# An antibody against an ABM domain, substitution by substitution

Let us begin with the surface that the antibody covered. The target was an ABM domain-containing protein from Actinomycetota, and the site spanned a helical stretch and neighboring strands, mixing hydrophobic side chains with charged groups and accessible backbone. The structures were modeled rather than measured, so take every effect on binding as a prediction.

The target sequence was: MSVVVVAVLTPKPDRRGEVRAALVEAVEATHHEPGCELYSLNENDGAFVFVERWASREALDAHLAGPVLKKLGAVFADAVVDSNVQILSPVAAGDPAKSSV

The starting heavy and light variable domains were: VH: QVQLVQSGAEVKKPGASVKVSCKASGYTFTMFDINWVRQAPRQGLEWMGMIDRRSGETRYAQKFKDRVTMTRDTSTSTVYMELSSLRSEDTAVYYCARRKHLLYFYLIDYWGQGTLVTVSS VL: DIVMTQTPLSLSVTPGQPASISCRSSESLLNIAAFNLLYWYLHKPGQPPQLLIYLADNRYSGVPDRFSGSGSGTDFTLKISRVEAEDVGVYYCMQLTEDSATFGGGTKVEIK

Modelled complex:
Amino acid sequence: MSVVVVAVLTPKPDRRGEVRAALVEAVEATHHEPGCELYSLNENDGAFVFVERWASREALDAHLAGPVLKKLGAVFADAVVDSNVQILSPVAAGDPAKSSV
Amino acid sequence: QVQLVQSGAEVKKPGASVKVSCKASGYTFTMFDINWVRQAPRQGLEWMGMIDRRSGETRYAQKFKDRVTMTRDTSTSTVYMELSSLRSEDTAVYYCARRKHLLYFYLIDYWGQGTLVTVSS
Amino acid sequence: DIVMTQTPLSLSVTPGQPASISCRSSESLLNIAAFNLLYWYLHKPGQPPQLLIYLADNRYSGVPDRFSGSGSGTDFTLKISRVEAEDVGVYYCMQLTEDSATFGGGTKVEIK
Repeated sequence: MSVVVVAVLTPKPDRRGEVRAALVEAVEATHHEPGCELYSLNENDGAFVFVERWASREALDAHLAGPVLKKLGAVFADAVVDSNVQILSPVAAGDPAKSSV
Repeated sequence: QVQLVQSGAEVKKPGASVKVSCKASGYTFTMFDINWVRQAPRQGLEWMGMIDRRSGETRYAQKFKDRVTMTRDTSTSTVYMELSSLRSEDTAVYYCARRKHLLYFYLIDYWGQGTLVTVSS
Repeated sequence: DIVMTQTPLSLSVTPGQPASISCRSSESLLNIAAFNLLYWYLHKPGQPPQLLIYLADNRYSGVPDRFSGSGSGTDFTLKISRVEAEDVGVYYCMQLTEDSATFGGGTKVEIK
């Protein structure tokens, strides 16, 4: 059963570049993880947004307990002011080609 | 630059109420929760409750649930904690503290200077 | 409700000697991301509490490296490798979830 994650992170304005670099590094590492189907970093002026798809909850749990998140925790404690994470189940509706992440 | 400035010390009689203010500056007020923690003389730190940054929804420790009210005024970046039906055991230093949300954990990083509330006959 | 138990209640330490403080929680503090939601604070008289360690083993910015945290799940330890005069105060472990926080009973550290 596929799992969708949306994570919004708000960096300190004066630490935005450092956070961005750490997140890009995390993207590159995460793409090698078993069960990672999508791990997409997006941004606007004030935030970074991950849109993710995992093959199973077990694959997501392994990612969450893995070294990528552990490394990011220290950066976030110092340089991120807010985050919001949603772990979601896909809703089957309409045209699958348009309704799936 | 982050500051949490609390109102001054208060002396109250048993049965009265006290309302302590905590004015935030140096950050975007609505991005951080505010927690209240107290310490009575010769006792440990005791969490009283919090007000959520986004919704303004409150959570109270069971011990204080019936006597504490926390409110905020986003236009002045100020949080208030009101404790009613005061007893001598409520003599304590009361602290506000801000909490930030980080991906999968929380961090209380800045504290107010404390407000001494003395309850005596 | 989560109960946090600290031992010892007090320590009297010769300057330059190590100190060790234990904290035990009534349930596991590991969250879904395998973070231990366990924090250590130092509270000195006349000052607000100051954060020393977050997530069981991470030193907060500006905290001297003589402070270290360890442990996982339900059992945690704060160590001070060499106690200095400025380290006198009451040390608290704390758990912190979305909806609540709980402090341990505290450990008073004094210089003898």

Numbering ran sequentially along each chain. Heavy CDR3 lay across target Leu9, Leu69, Phe76 and Ser83. Heavy CDR1 and CDR2 met the strand carrying target Val81 and Asp82, while light CDR1 rested on the helical region around target Leu64. Each variant was built on, and compared with, the best design so far, which I will call the template.

## Heavy p.Phe105Thr + light p.Ala33Tyr

Within the binder, heavy p.Phe105Thr + light p.Ala33Tyr sharply decreased predicted affinity for the target. Heavy Phe105 had rested against target Gly73, and light Ala33 against target Leu64. With a ring removed in one place and added in another, the antibody could not be placed reliably, and either substitution might have been responsible.

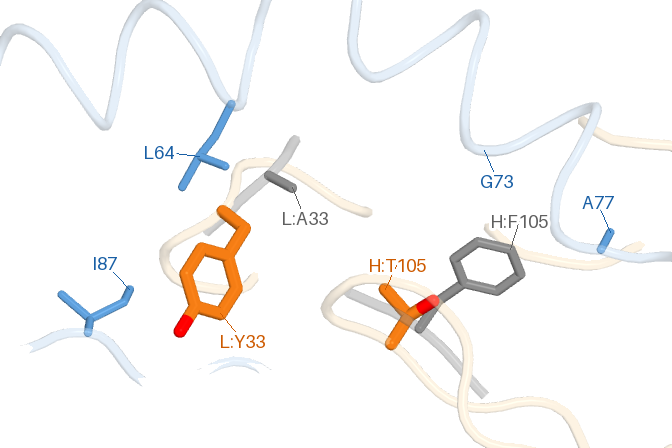
Light p.Ala33Tyr + heavy p.Phe105Thr near target Leu64, Gly73, Ala77 and Ile87, with old side chains gray, new ones orange and target residues blue. Dashes in these pictures mark polar contacts in a single prediction; the text follows the consensus of the predictions, so the two can differ.

## Heavy p.Phe105Thr

The predicted effect of heavy p.Phe105Thr alone was roughly neutral, so the template stayed. Threonine gave up the contact with target Gly73, and heavy Leu102 and Leu103 also lost contacts, at little apparent cost. By inference, the light-chain tyrosine had been the main problem in the pair.

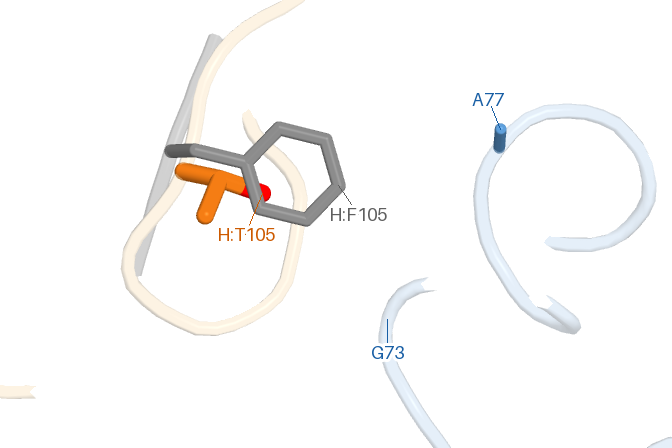
Heavy p.Phe105Thr beside target Gly73 and Ala77.

## Heavy p.Leu102Phe + light p.Phe35Ile

For heavy p.Leu102Phe + light p.Phe35Ile, the prediction was strongly unfavorable. Heavy Leu102 had nestled against target Phe76 and Val80, and light Phe35 against target Leu69 and Lys70. Both replacements were hydrophobic, yet no dependable complex emerged. Shape probably mattered, though we could not tell at which position.

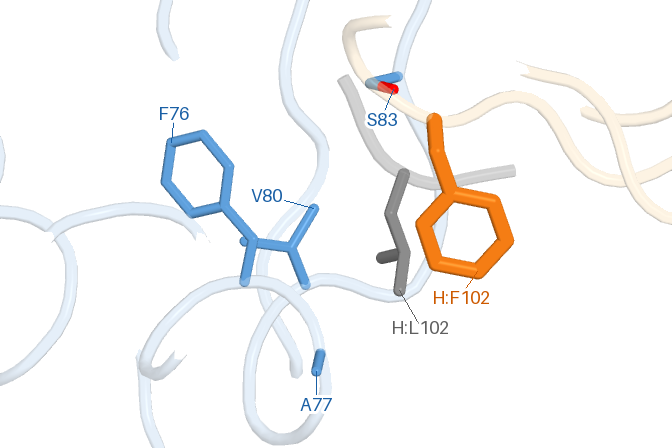
Heavy p.Leu102Phe among target Phe76, Ala77, Val80 and Ser83.

## Heavy p.Phe32Ile + heavy p.Tyr104Arg

The heavy p.Phe32Ile + heavy p.Tyr104Arg change greatly lowered computed affinity. Heavy Phe32 had touched target Val81, while heavy Tyr104 had covered target Leu64, Leu69 and Val85. A charged arginine plausibly suited that oily patch poorly, but the variant's placement was uncertain and neither substitution was tried alone.

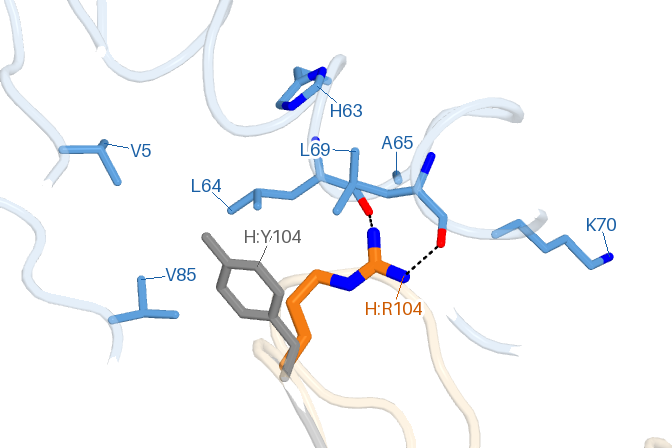
Heavy p.Tyr104Arg near target Val5, Leu64, Leu69 and Val85.

## Heavy p.Lys100Phe

The modeled effect of heavy p.Lys100Phe on binding was severely detrimental. The lysine had leaned on target Val81 and hydrogen-bonded to the backbone of target Ala77 and Val80, where a helix gave way to a loop. A phenyl ring cannot donate such bonds, which may explain why no convincing arrangement was found.

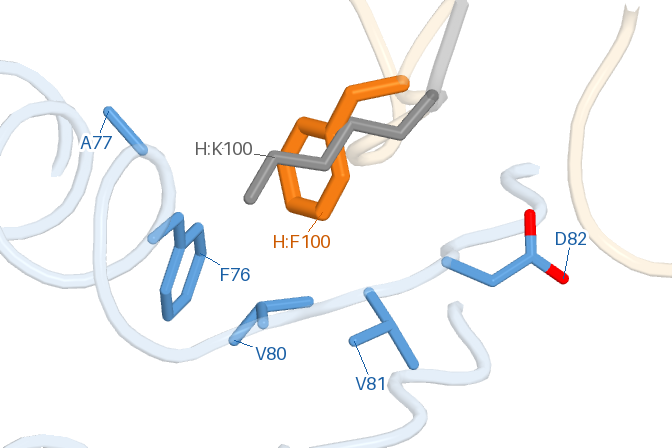
Heavy p.Lys100Phe, laid onto the template's pose, near target Ala77, Val80 and Val81.

## Light p.Phe35Arg

Light p.Phe35Arg came out favorable for predicted binding. Phenylalanine had simply lain against target Leu69 and Lys70. Arginine kept the Lys70 contact and hydrogen-bonded to the backbone of target Leu64 and Leu69, although heavy Leu107 slipped off target Ala77. A long side chain with a polar tip apparently made fuller use of this helical surface, and the variant became the template.

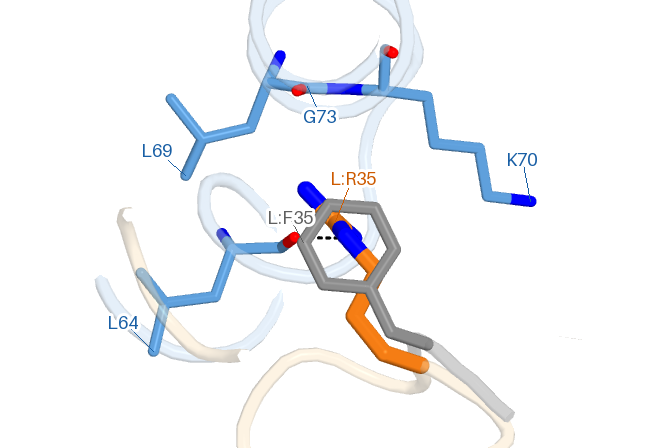
Light p.Phe35Arg beside target Leu64, Leu69, Lys70 and Gly73.

## Heavy p.Met31Tyr + heavy p.Glu57Ala

Within the binder, heavy p.Met31Tyr + heavy p.Glu57Ala increased expected affinity. In the template, heavy Met31 had touched target Thr10 and Val81; tyrosine reached target Asp82 as well. Heavy residue 57 made no lasting contact in either form. The broad ring may have helped, as may removing a negative charge from a loop facing an aspartate. The credit could not be divided, and both substitutions were carried forward.

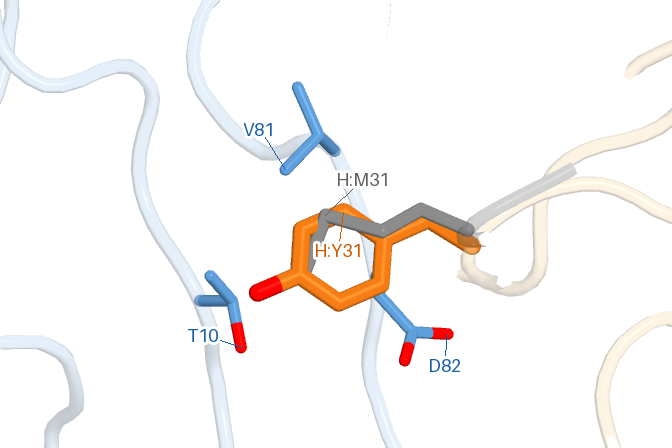
Heavy p.Met31Tyr beside target Thr10, Val81 and Asp82.

## Heavy p.Leu102Met + light p.Ile32Met

The predicted effect of heavy p.Leu102Met + light p.Ile32Met was highly detrimental. Heavy Met102 kept its backbone bond to target Ser83 but left target Phe76 and Val80 for Ala77. Heavy Leu103 lost its own bond to Ser83, and heavy Phe105 left target Gly73. Light Met32, meanwhile, held target Leu64 and added Ile87. The losses clustered in heavy CDR3, casting suspicion on the methionine there.

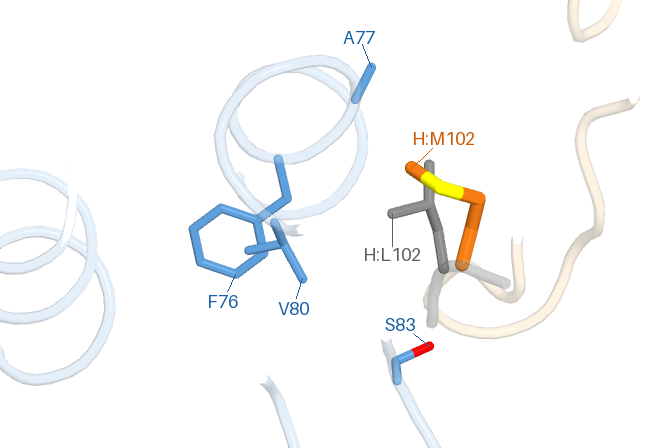
Heavy p.Leu102Met among target Phe76, Ala77, Val80 and Ser83.

## Heavy p.Lys100Thr

For heavy p.Lys100Thr, the computed verdict was strongly unfavorable. The complex could no longer be modeled with confidence. Threonine can donate a hydrogen bond, but it was probably too short to reach the backbone of target Ala77 and Val80. Neither a ring nor a small polar group had stood in for lysine.

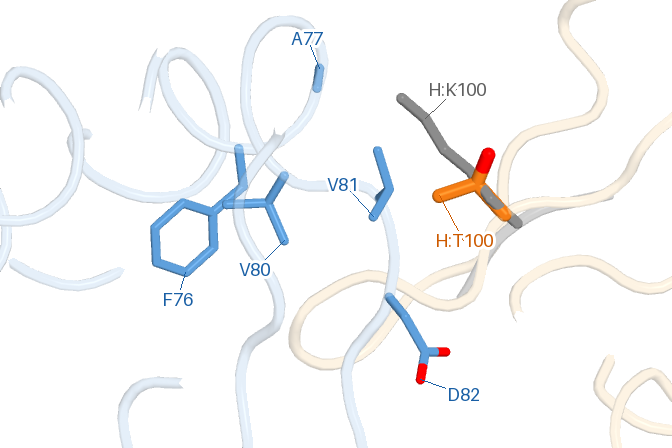
Heavy p.Lys100Thr near target Ala77, Val80 and Val81.

## Light p.Ile32Met

On its own, light p.Ile32Met left predicted affinity essentially unaltered and was not kept. Methionine again touched target Ile87 in addition to Leu64, so an extra contact did not guarantee a gain. This strengthened the case that heavy p.Leu102Met had caused the earlier decline.

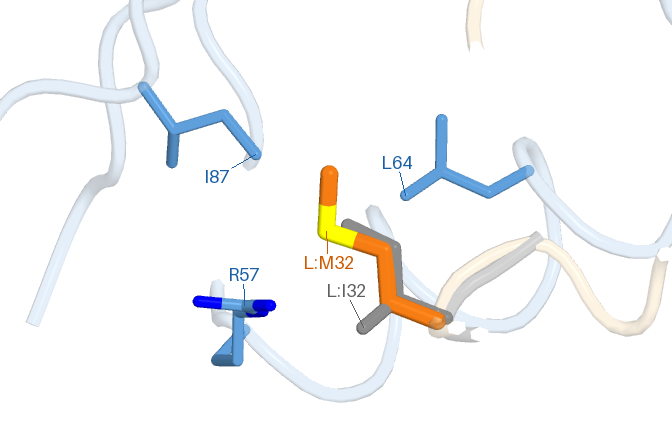
Light p.Ile32Met beside target Arg57, Leu64 and Ile87.

## Heavy p.Leu102Asn + heavy p.Leu103Lys

The effect of heavy p.Leu102Asn + heavy p.Leu103Lys on modeled binding was very damaging. Between them, the leucines had covered target Leu9, Phe76 and Val80 and made backbone bonds to target Ser83. The variant had no trustworthy placement. Burying an amide and a charge against hydrophobic residues was presumably costly, though their separate effects remained unknown.

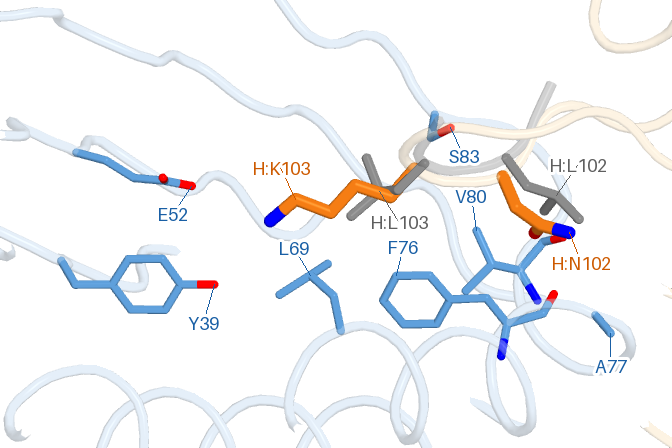
Heavy p.Leu102Asn + heavy p.Leu103Lys near target Leu69, Phe76, Val80 and Ser83.

## Light p.Ala33Phe

Light p.Ala33Phe was predicted to be strongly unfavorable. Alanine had sat against target Leu64, and with a ring there the antibody found no reliable position. Recall the tyrosine tried at this same spot: together, the results suggested a space with room for a methyl group but not an aromatic ring.

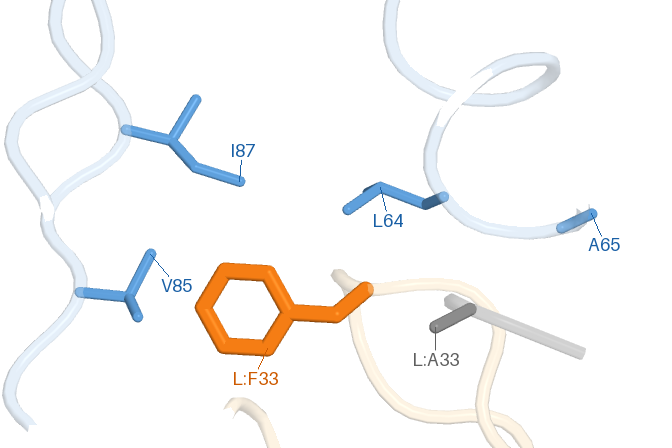
Light p.Ala33Phe among target Leu64, Ala65, Val85 and Ile87.

## Heavy p.Arg53Gly

Within the binder, heavy p.Arg53Gly greatly decreased computed affinity. Arginine had formed a salt bridge with target Asp82 and a hydrogen bond to the backbone of target Ser83. Glycine offered neither, and heavy Tyr31 also lost target Val81. New contacts from heavy Leu102 to target Ala77 and heavy Leu103 to target Leu69 apparently could not compensate.

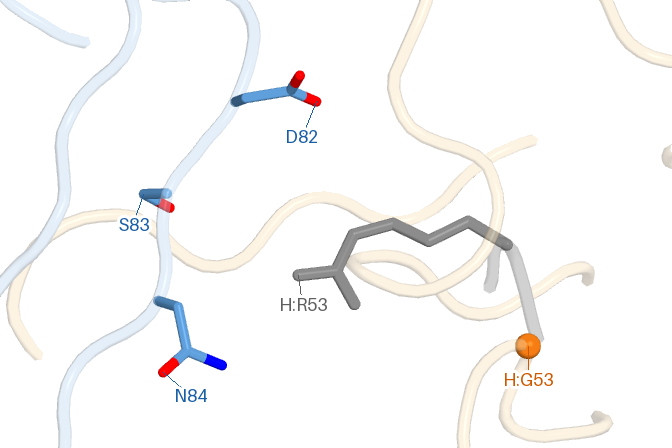
Heavy p.Arg53Gly beside target Asp82, Ser83 and Asn84.

## Light p.Arg35Trp

The predicted effect of light p.Arg35Trp was about neutral, and arginine stayed. Tryptophan gave up the bonds to the backbone of target Leu64 and Leu69 and lay against Leu69 and Lys70, much as phenylalanine had. Those bonds therefore seemed replaceable, perhaps because the larger ring supplied more surface.

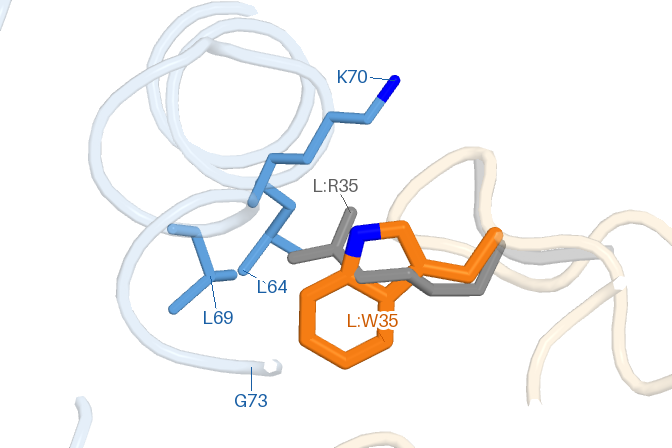
Light p.Arg35Trp beside target Leu64, Leu69, Lys70 and Gly73.

## Heavy p.Leu103Pro

For heavy p.Leu103Pro, the prediction was strongly favorable, and this variant became the template. Like leucine, proline touched target Leu9, Phe76 and Ser83, but it lacked the backbone hydrogen bond to Ser83. The contacts at this position did not explain the gain. Because proline restricts the backbone, it may have held the loop in a shape suited to the site.

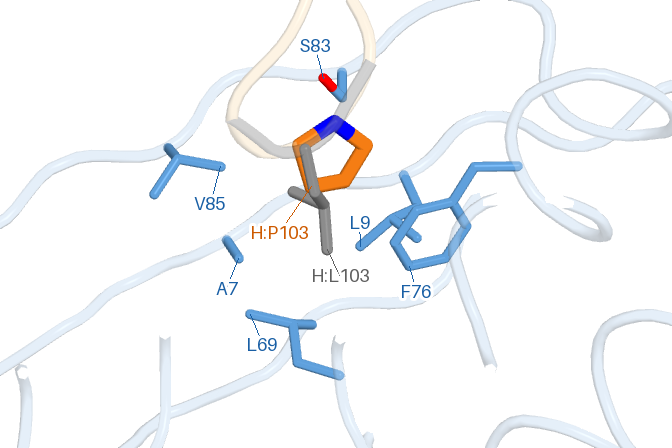
Heavy p.Leu103Pro among target Leu9, Phe76, Ser83 and Val85.

## Heavy p.Phe105Thr alongside heavy Pro103

In this template, heavy p.Phe105Thr decreased predicted affinity. The phenylalanine now lay against target Phe76, whereas threonine made no persistent contact. Heavy Phe32 also lost target Val81, and heavy Leu107 lost target Ala77. Notice that this substitution had once been neutral; the ring probably mattered more after it acquired an aromatic partner.

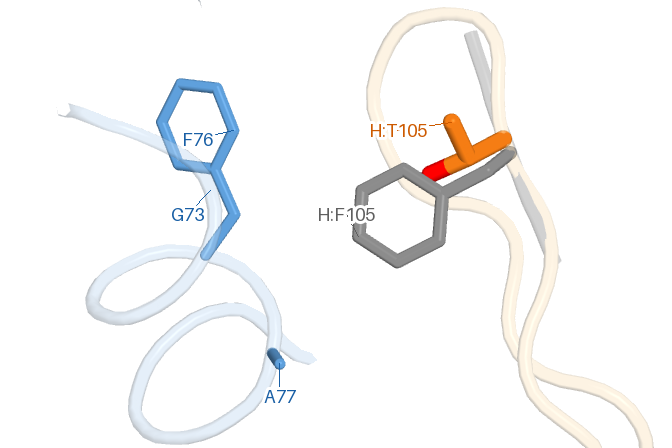
Heavy p.Phe105Thr beside target Gly73, Phe76 and Ala77.

## Heavy p.Leu102Tyr

The modeled effect of heavy p.Leu102Tyr on binding was severely detrimental. Tyrosine retained target Ala77 and the backbone bond to target Ser83 but, like methionine, lost Phe76 and Val80. Heavy His101 lost its backbone pairing with target Ser83, heavy Pro103 left target Leu9, and heavy Phe32 left target Val81. The larger side chain seemed to dislodge the loop.

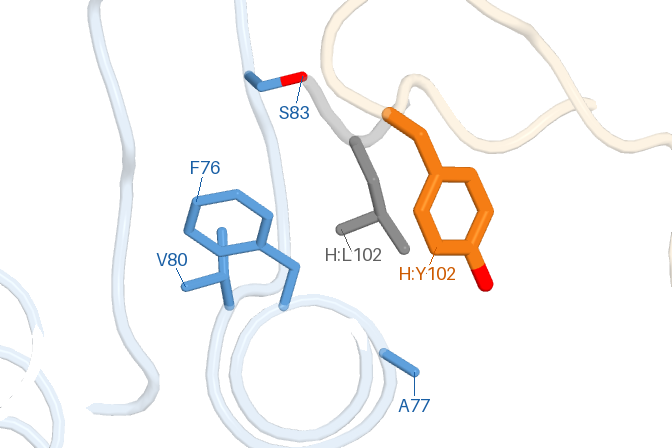
Heavy p.Leu102Tyr among target Phe76, Ala77, Val80 and Ser83.

## The resulting design

The best design carried heavy p.Met31Tyr + heavy p.Glu57Ala + heavy p.Leu103Pro + light p.Phe35Arg. Its predicted binding was far better than at the start, and its interface was modeled with confidence.

Its sequence was: VH: QVQLVQSGAEVKKPGASVKVSCKASGYTFTYFDINWVRQAPRQGLEWMGMIDRRSGATRYAQKFKDRVTMTRDTSTSTVYMELSSLRSEDTAVYYCARRKHLPYFYLIDYWGQGTLVTVSS VL: DIVMTQTPLSLSVTPGQPASISCRSSESLLNIAARNLLYWYLHKPGQPPQLLIYLADNRYSGVPDRFSGSGSGTDFTLKISRVEAEDVGVYYCMQLTEDSATFGGGTKVEIK

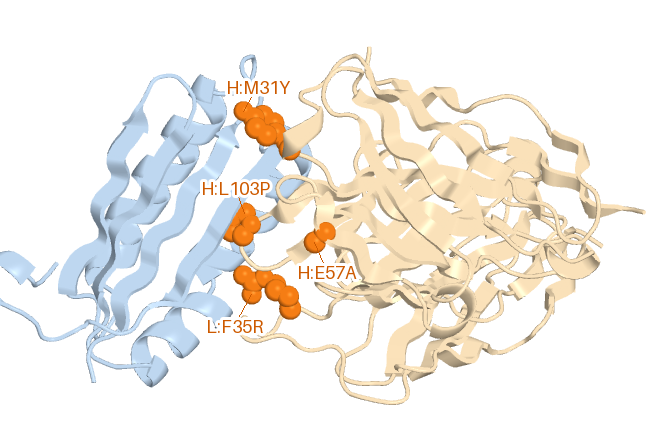
The whole final complex, with the target pale blue, the binder pale orange and the substituted side chains as orange spheres.

So what did this target want? The predictions favored a heavy CDR3 that combined backbone recognition with closely fitted hydrophobic groups. Heavy Lys100 supplied a long donor for the backbone of target Ala77 and Val80, and heavy His101 paired with the backbone of target Ser83. Around target Phe76, the preferred heavy residues were leucine at 102, proline at 103 and, in that setting, phenylalanine at 105. Heavy Tyr104 covered the hydrophobic patch at target Leu64, Leu69 and Val85.

On the flanks, the predictions favored heavy Arg53 opposite target Asp82, and heavy Tyr31 with Ala57, supported only as a pair. The light chain did best with a small residue at 33 and arginine or tryptophan at 35, while 32 accepted isoleucine or methionine. The models argued against rings at light 33, against removing heavy Lys100 or Arg53, and against longer or bulkier residues at heavy 102. Less certainly, since those substitutions came in pairs, they also discouraged putting amides or charges into the hydrophobic center at heavy 102 to 104.